Engineer: A tyrosine in one of the target's helices stands out at this site, with binder side chains clustered around it. The target is a bacterial SRPBCC domain-containing protein: MAEVATTREFTIRKRFAASRGALYRAWTEPARLTWFFNPDQPRPHEPIEVDLRVGGAWRLRMVIDEQTDYLTGGVYREIVPDRRLVFVWGAVGGWPDLTEGLGDAPVVTVDFDDAEGDGRDGDVADGGAVMTVTVTLPAHFGDADARRWLDYGIEGGWRDTVARLVPAADRQGRN

The starting design is an 80-residue minibinder: ERSVLDILREESGYTEEEIEEALRRMEEAAERGDREGMRRIARRLLARLVRLVGIPLTIYNYMFRRLLEEARERFRRLRR

A model of the two together, with the target as the first chain:
């Protein structure tokens, strides 16, 4: 019997005029990571926290209303400056619960590469970068669990969020 | 491919009547140009689901946008 395959991974690829460093800092500097918030939701009063080390966490408070707020974010698994971030992603005390075993959390991989030129402009050092966000559901999820994540819109949510990303600096502001 | 209204009907604990009343109130807010009122009702609808499931921010944001779109599409179909 053939089963209907359930998607367990999706990839978002986006080109920016900004450098790899500007994109990396948009993810790793607390003052820059504000693009992650939905502008249509109440803003938290506390700042975004980033502990940028393997095993460290990034955290922001999700505020829905006065009765519903909690921390969300990730726990870093891999950090390669200006090139790659890998973190498990979820909510503190939520679904998935980042206070429990992290093996049940989706893994997010963010790769930063220099953009390819057309041969005439083959050097992209100042011409832009490509960001690739890959979200992978844990391999041990059954089809029902994977389908539930998809039905709740994990892919649409990540695409909407990534679409709001603002690079940390223009080319003059690269470090 | 489930719509956000279907998820609410099936998983939020709201009755169909409660969802329909919320949609009616959203329509009334939209008709008077009260966009924040419409958004507040949408947030309240999703808040119960968020508390029951504990969904992360990116998923919540998508559901919120989709709920507003689904409600507006419903309002358009009811007008002739």
């Amino acid at each position: 019997m053939a089963e209907v395959a359930t998607t367990r991974e999706f990839t978002i690829r986006k080109r920016f005029a900004a450098s790899r460093g500007a994109l990396y800092r948009a993810w790793t500097e607390p003052a820059r990571l504000t693009w992650f918030f939905n502008p249509d939701q109440p803003r938290p009063h506390e700042p975004i926290e980033v502990d940028l080390r393997v095993g460290g966490a990034w955290r922001l408070r999700m505020v829905i209303d006065e009765q519903t707020d909690y921390l969300t974010g990730g726990v870093y698994r891999e950090i390669v400056p200006d090139r790659r971030l890998v973190f498990v992603w979820g909510a503190v005390g939520g679904w998935p619960d980042l206070t429990e075993g992290l093996g049940d959390a989706p893994v997010v991989t963010v790769d930063f590469d220099d953009a390819e030129g057309d041969g005439r402009d083959g050097d992209v050092a100042d011409g832009g970068a490509v960001m690739t966000v890959t979200v992978t559901l844990p391999a041990h999820f059954g089809d029902a669990d994977a389908r539930r994540w998809l039905d709740y819109g994990i892919e649409g949510g990540w695409r909407d969020t990534v679409a709001r990303l603002v690079p940390a600096a223009d080319r003059q502001g690269r470090n | 491919e489930r719509s956000v209204l279907d998820i609410l009907r099936e998983e939020s604990g709201y009755t169909e009547e409660e969802i329909e009343e919320a949609l009616r109130r959203m329509e009334e807010a939209a008709e008077r140009g009260d966009r924040e009122g419409m958004r507040r009702i949408a947030r309240r609808l999703l808040a119960r689901l968020v508390r029951l499931v504990g969904i992360p921010l990116t998923i919540y944001n998508y559901m919120f946008r989709r709920l507003l779109e689904e409600a507006r599409e419903r309002f358009r179909r009811l007008r002739r």

How do they meet?

Analyst: That tyrosine is target Y152, touched by binder I7, E11, V53, I55, I59 and M63. The binder's loop at 54 to 56 and the start of helix 4 lie against target aromatics, including F36, W89, W95 and W149, while helix 3 reaches target Q41 and Y70. All structures and effects on binding here come from computation, not from experiment.

Engineer: What happens with the binder replacements E11->F, V50->W and Y60->N?

Analyst: Predicted binding is greatly reduced. Originally, E11 in helix 1 forms a salt bridge with target R148 and a hydrogen bond with Y152, V50 touches target Y70, and Y60 meets target Q41 and I64. The candidate cannot be placed reliably, so its new contacts are unknown and no single replacement takes the blame.

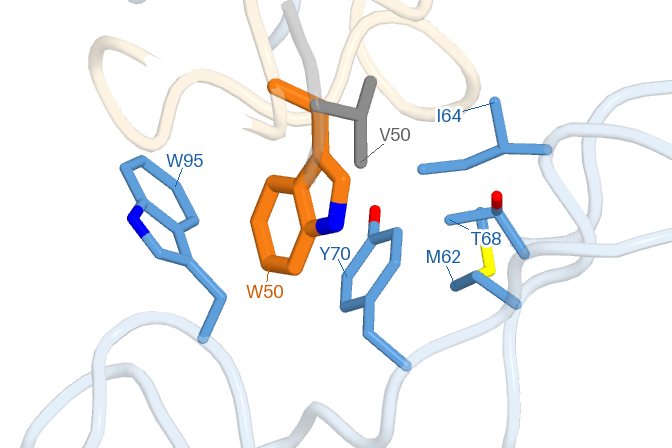
V50->W is shown near target M62, Y70 and W95, with the old side chain gray, the new one orange and target residues blue. These views use one predicted model apiece and draw its polar contacts as dashes; the discussion ignores those that don't recur across predictions.

Engineer: And R51->E alone, in helix 3?

Analyst: Computed binding goes up, making this the running best. Glutamate keeps arginine's hydrogen bond to target T68. Nearby, binder R44 gains a salt bridge to target D65 and a hydrogen bond to Q67, while binder R43 leaves target Q41. Less positive charge on this helix may help R44 settle.

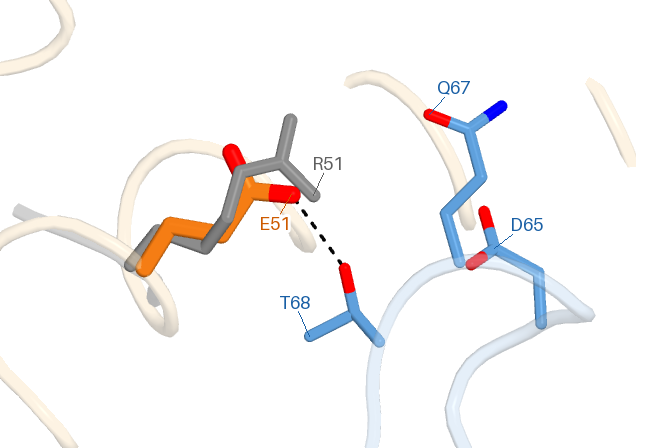
R51->E is shown with target D65, Q67 and T68.

Engineer: What about I41->V and V53->K, in the same helix?

Analyst: Predicted binding is essentially unchanged, so neither is kept. Binder position 41 has no stable contact either way. K53 retains the backbone hydrogen bond to target W95 and shifts its packing from that ring to Y152, but approaches the target's positive R148. Gains and costs may cancel.

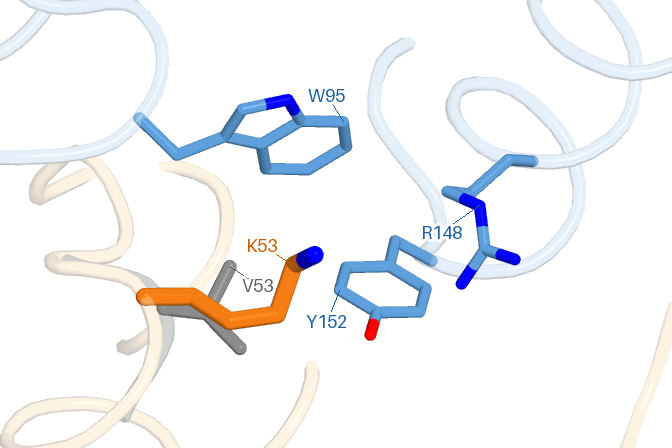
V53->K is shown with target W95, R148 and Y152.

Engineer: How do I55->L and P56->N in the loop fare, with R66->K in helix 4?

Analyst: They are expected to reduce affinity sharply. In the running best, I55 lies against target W95 and Y152, P56 rests on target W89 and G90, and R66 only grazes target D151. No dependable arrangement emerges for the candidate. Polar asparagine may suit these aromatic surroundings poorly, but its effect is not isolated.

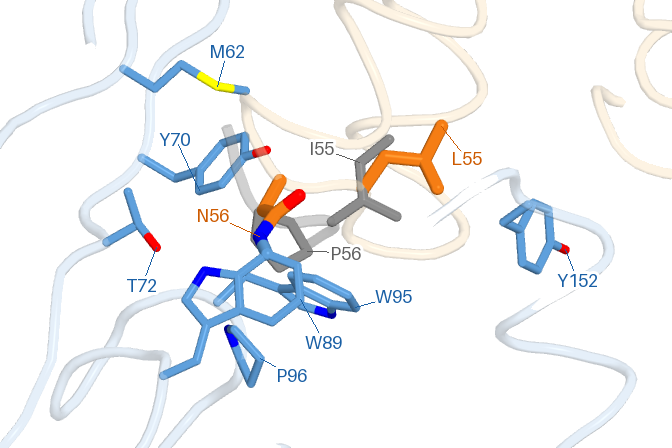
P56->N and I55->L are shown with target Y70, W89, W95 and Y152.

Engineer: Suppose E11->D, R43->H, I59->V and M63->Y come together.

Analyst: Computed binding goes down steeply. The old E11, I59 and M63 all touch target Y152, and R43 touches target I64. With the new binding geometry uncertain, the damage cannot be traced to any one of them.

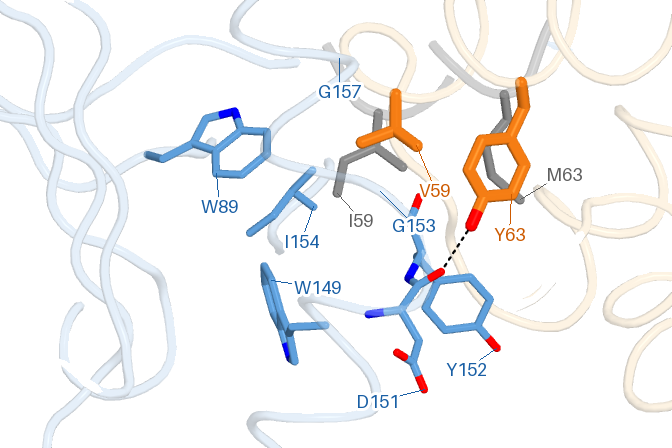
I59->V and M63->Y are shown with target W89, W149, Y152 and I154.

Engineer: What does R43->E do by itself?

Analyst: Predicted binding is greatly reduced. Arginine rests against target I64, while the glutamate candidate has no trustworthy placement. Target D40 and D65 make this neighborhood acidic, so repulsion is a plausible cause.

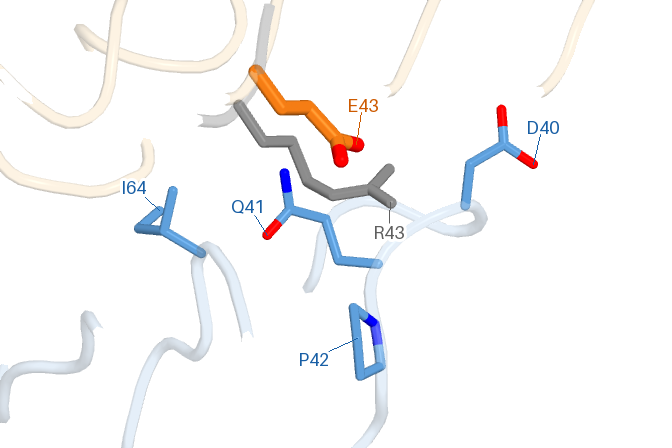
R43->E is shown with target D40, Q41, P42 and I64.

Engineer: And E11->A, R43->L and A47->V?

Analyst: This candidate is also expected to reduce affinity greatly. Alanine cannot make E11's polar bonds to target R148 and Y152, leucine removes R43's charge, and valine adds bulk where A47 skims target I64, D65 and T68. Any of these could matter, as the new complex is unresolved.

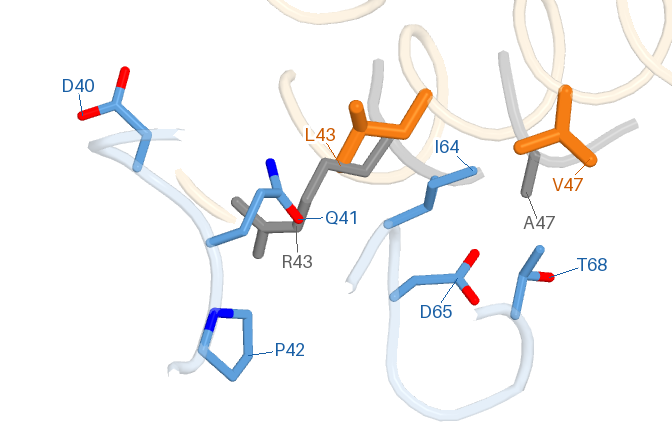
A47->V and R43->L are shown with target D40, I64, D65 and T68.

Engineer: What comes of V53->R with T58->P and R65->K?

Analyst: Predicted binding is improved, and all three join the running best. R53 keeps the backbone bond to target W95, despite nearing R148, and K65 preserves the salt bridge to target D160. P58 touches target F36, W89, G157, W158 and T161, as threonine does. Elsewhere, binder R43 gains a salt bridge to target D40. Proline often suits a helix's first turn and may steady helix 4, though the credit belongs to the set.

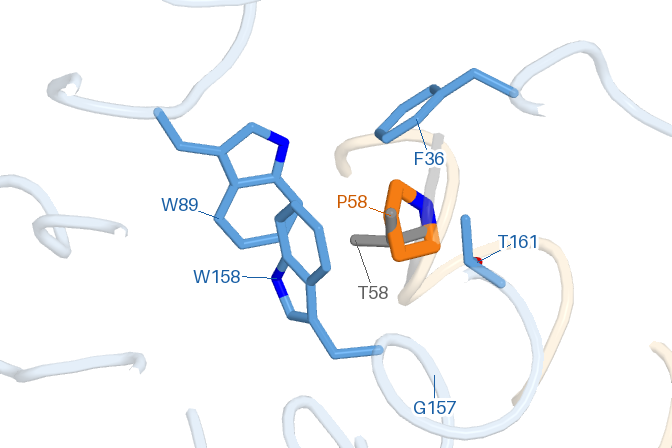
T58->P is shown with target F36, W89, G157, W158 and T161.

Engineer: How about I55->Y and Y62->F?

Analyst: Computed binding goes down a long way. Y55 touches target R148 and Y152, giving up isoleucine's contact with target W95 and backbone bond to Y70. In helix 4, F62 keeps target G153 and G157 but loses G156. Binder P58 and I59 also shed packing, suggesting that the pair unseats the central interface.

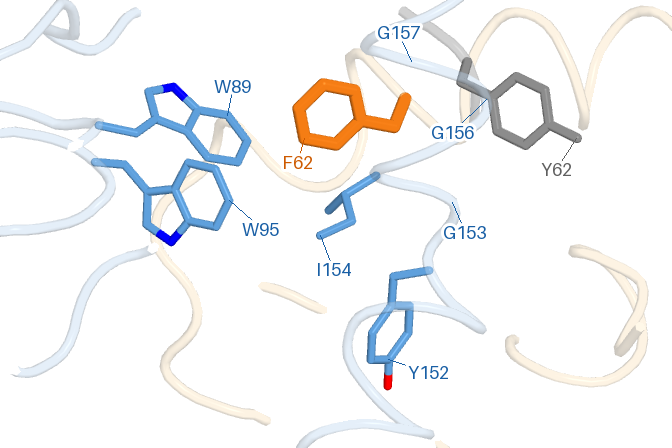
Y62->F is shown with target G153, G156 and G157.

Engineer: What follows from G54->Y, in the loop?

Analyst: Predicted binding is much reduced. Glycine's backbone hydrogen-bonds to the backbone of target W95, which tyrosine merely brushes. The neighboring backbone bonds, from binder R53 to target W95 and binder I55 to target Y70, vanish too. The turn probably needs a shape that glycine adopts easily.

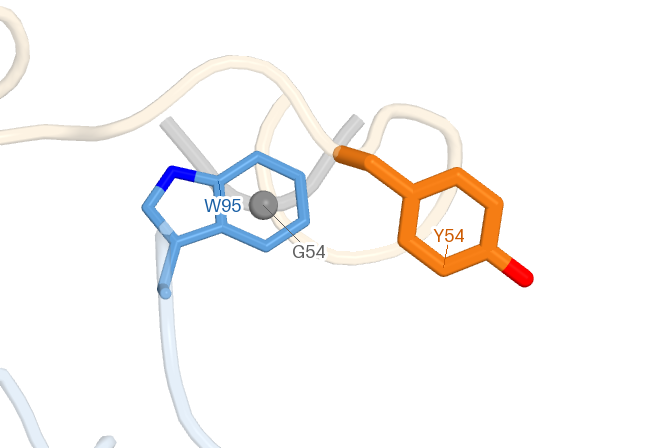
G54->Y is shown beside target W95, with the old binder laid onto the new pose.

Engineer: And R2->K, near the binder's N terminus, with P56->G?

Analyst: The pair is expected to enhance affinity and is carried forward. K2 touches target D151 just as arginine does. G56 trades proline's packing on target W89, G90 and W95 for glancing contacts. Meanwhile, binder V50 moves from target I64 to M62, and binder R66 bonds to the backbone of target Y152. A more flexible loop might let its neighbors settle, but neither replacement is tested alone.

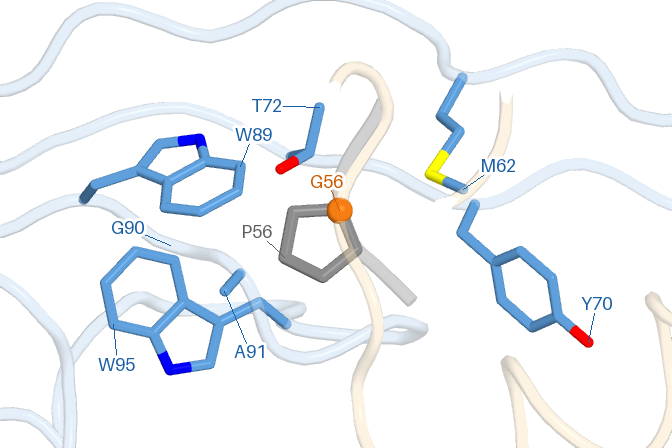
P56->G is shown with target M62, W89, G90, A91 and W95.

Engineer: What is the effect of I59->K, in helix 4?

Analyst: Computed binding goes down drastically. Isoleucine nestles among target W89, W149, Y152 and I154, whereas the lysine candidate finds no convincing fit. Burying a charge in that hydrophobic pocket is probably costly.

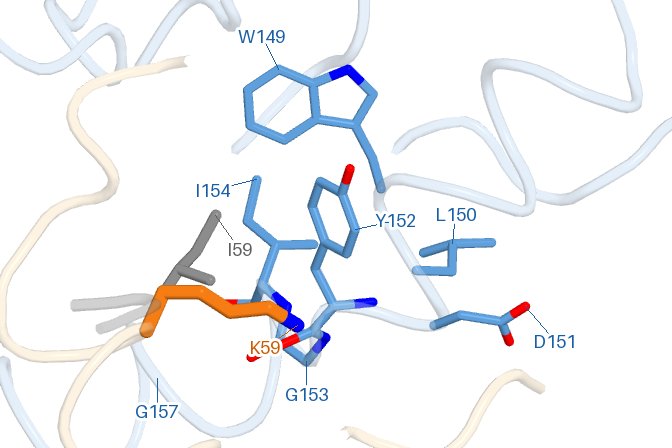
I59->K is shown near target W149, Y152 and I154, with the candidate laid onto the earlier design's pose.

Engineer: Where do I7->L, R43->D and F64->L lead?

Analyst: To greatly reduced predicted binding. L7 still touches target Y152 and adds D151. D43 stays against target I64 but loses the salt bridge to D40, and L64 gives up phenylalanine's contact with that same target aspartate. The result echoes R43->E, suggesting that an acid is unwelcome there, although the other replacements may contribute.

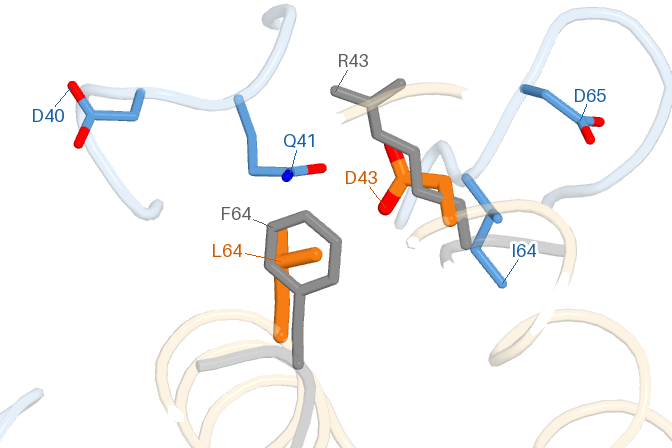
R43->D and F64->L are shown with target D40, Q41, I64 and D65.

Engineer: What about E51->S alone?

Analyst: It is expected to reduce affinity substantially. Glutamate now only skims target Y70, and serine only skims target T68. Binder R44 loses its hydrogen bond to target T68 and binder V50 leaves target M62, while binder I55 regains a backbone bond. These modest shifts do not explain so large a drop.

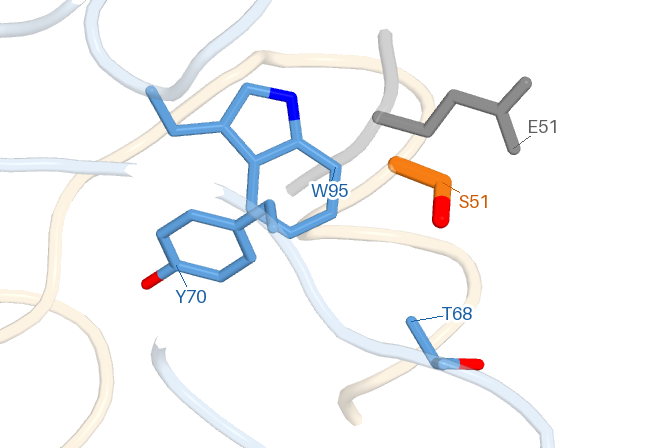
E51->S is shown with target T68, Y70 and W95.

Engineer: How does R44->K with L57->V compare?

Analyst: Predicted binding is reduced, though less severely. K44 holds neither arginine's salt bridge to target D65 nor its hydrogen bond to T68. At the start of helix 4, V57 keeps target F36 and M62 but loses F37 and N38. Shorter reach at either position could be responsible.

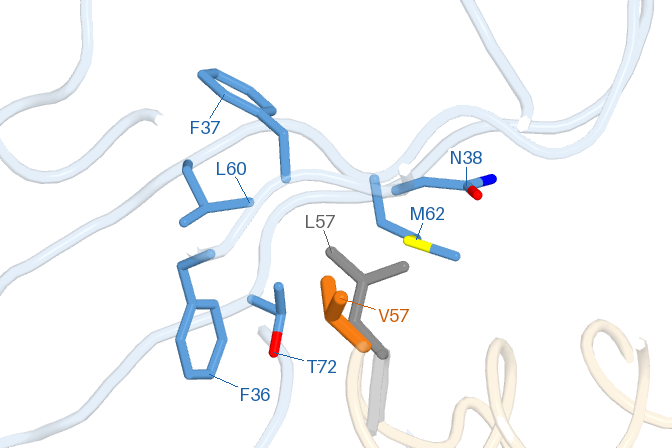
L57->V is shown with target F36, F37, N38 and M62.

Engineer: And A30->L, E51->F, I59->V and F64->H?

Analyst: Computed binding goes up, and this candidate becomes the running best. F51 lies against target Y70 and W95, plausibly a good aromatic match where glutamate makes little contact. V59 keeps isoleucine's pocket partners, and H64 exchanges packing on target D40 for a hydrogen bond to Q41. Position 30, in binder helix 2, has no lasting contact before or after. Individual contributions are unclear, but valine at 59, also part of an earlier rejected candidate, appears tolerable here.

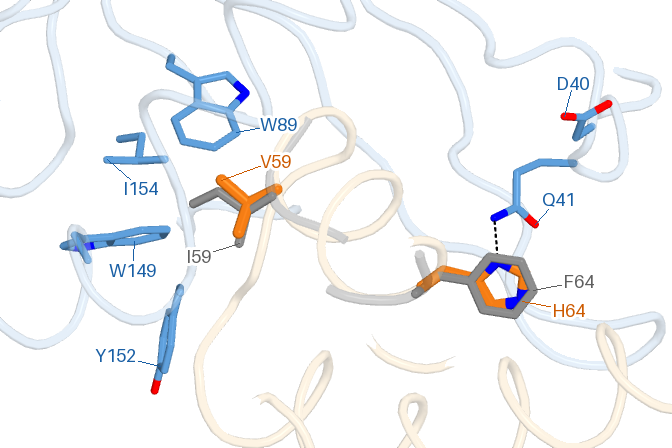
I59->V and F64->H are shown with target D40, Q41, W89, W149, Y152 and I154.

Engineer: What happens with R39->E, L57->I and N61->F?

Analyst: Predicted binding is sharply reduced. In the running best, R39 grazes target D40, L57 fits against target F36, F37 and M62, and N61 touches target N38. Charge reversal, altered branching or extra bulk could each interfere, but the candidate's placement is too doubtful to tell.

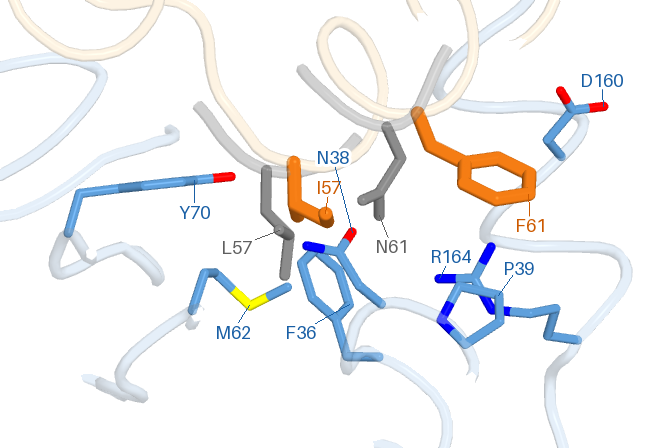
L57->I and N61->F are shown with target F36, N38, M62 and R164.

Engineer: And F51->E, G56->M, L57->M and Y60->L?

Analyst: Together they are expected to reduce affinity greatly. They remove the binder's ring against target Y70 and W95, add a long side chain to the loop near target W89, and reshape the packing of L57 and Y60 around target M62. Crowding is possible, though there is no credible structure to confirm it.

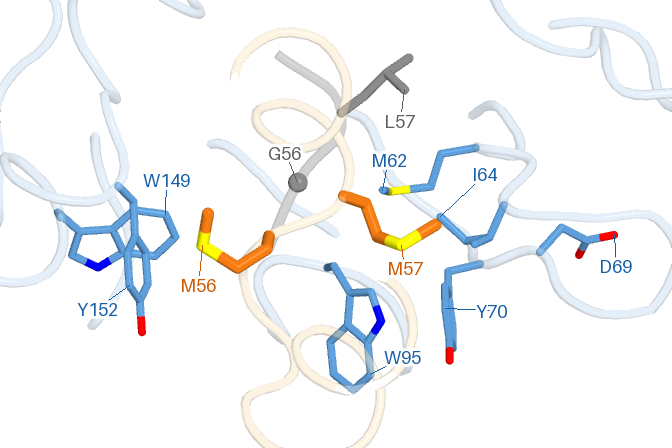
L57->M and G56->M are shown near target M62, Y70 and W95, with the candidate laid onto the earlier design's pose.

Engineer: Which design is best overall?

Analyst: The one carrying R2->K, A30->L, R51->F, V53->R, P56->G, T58->P, I59->V, F64->H and R65->K. Its predicted binding is greatly improved over the start, and its interface is modelled with confidence: EKSVLDILREESGYTEEEIEEALRRMEEALERGDREGMRRIARRLLARLVFLRGIGLPVYNYMHKRLLEEARERFRRLRR

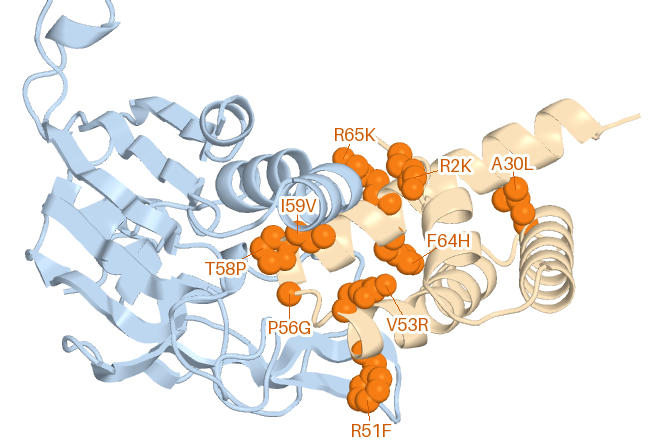
The whole final complex is shown with the target pale blue, the binder pale orange and side chains that differ from the start as orange spheres.

Engineer: So what does this target want from a binder?

Analyst: The predictions favor a nonpolar start to helix 4: L57 against target F36, F37 and M62, P58 against target W89 and W158, and valine or isoleucine at 59 beside target W149 and Y152. The preceding binder loop does best with glycine at 54, and the best design pairs it with I55 and G56. Binder I7, E11 and M63 help surround target Y152, while F51 covers target Y70 and W95.

Around that center, they favor arginines at binder 43 and 44 near target D40 and D65, and a positive residue at 65 facing target D160. Histidine at binder 64 offers a hydrogen bond to target Q41. The clearest things to avoid, each predicted from a lone replacement, are glutamate at 43, serine at 51, tyrosine at 54 and lysine at 59. Preferences drawn from combined replacements are less certain.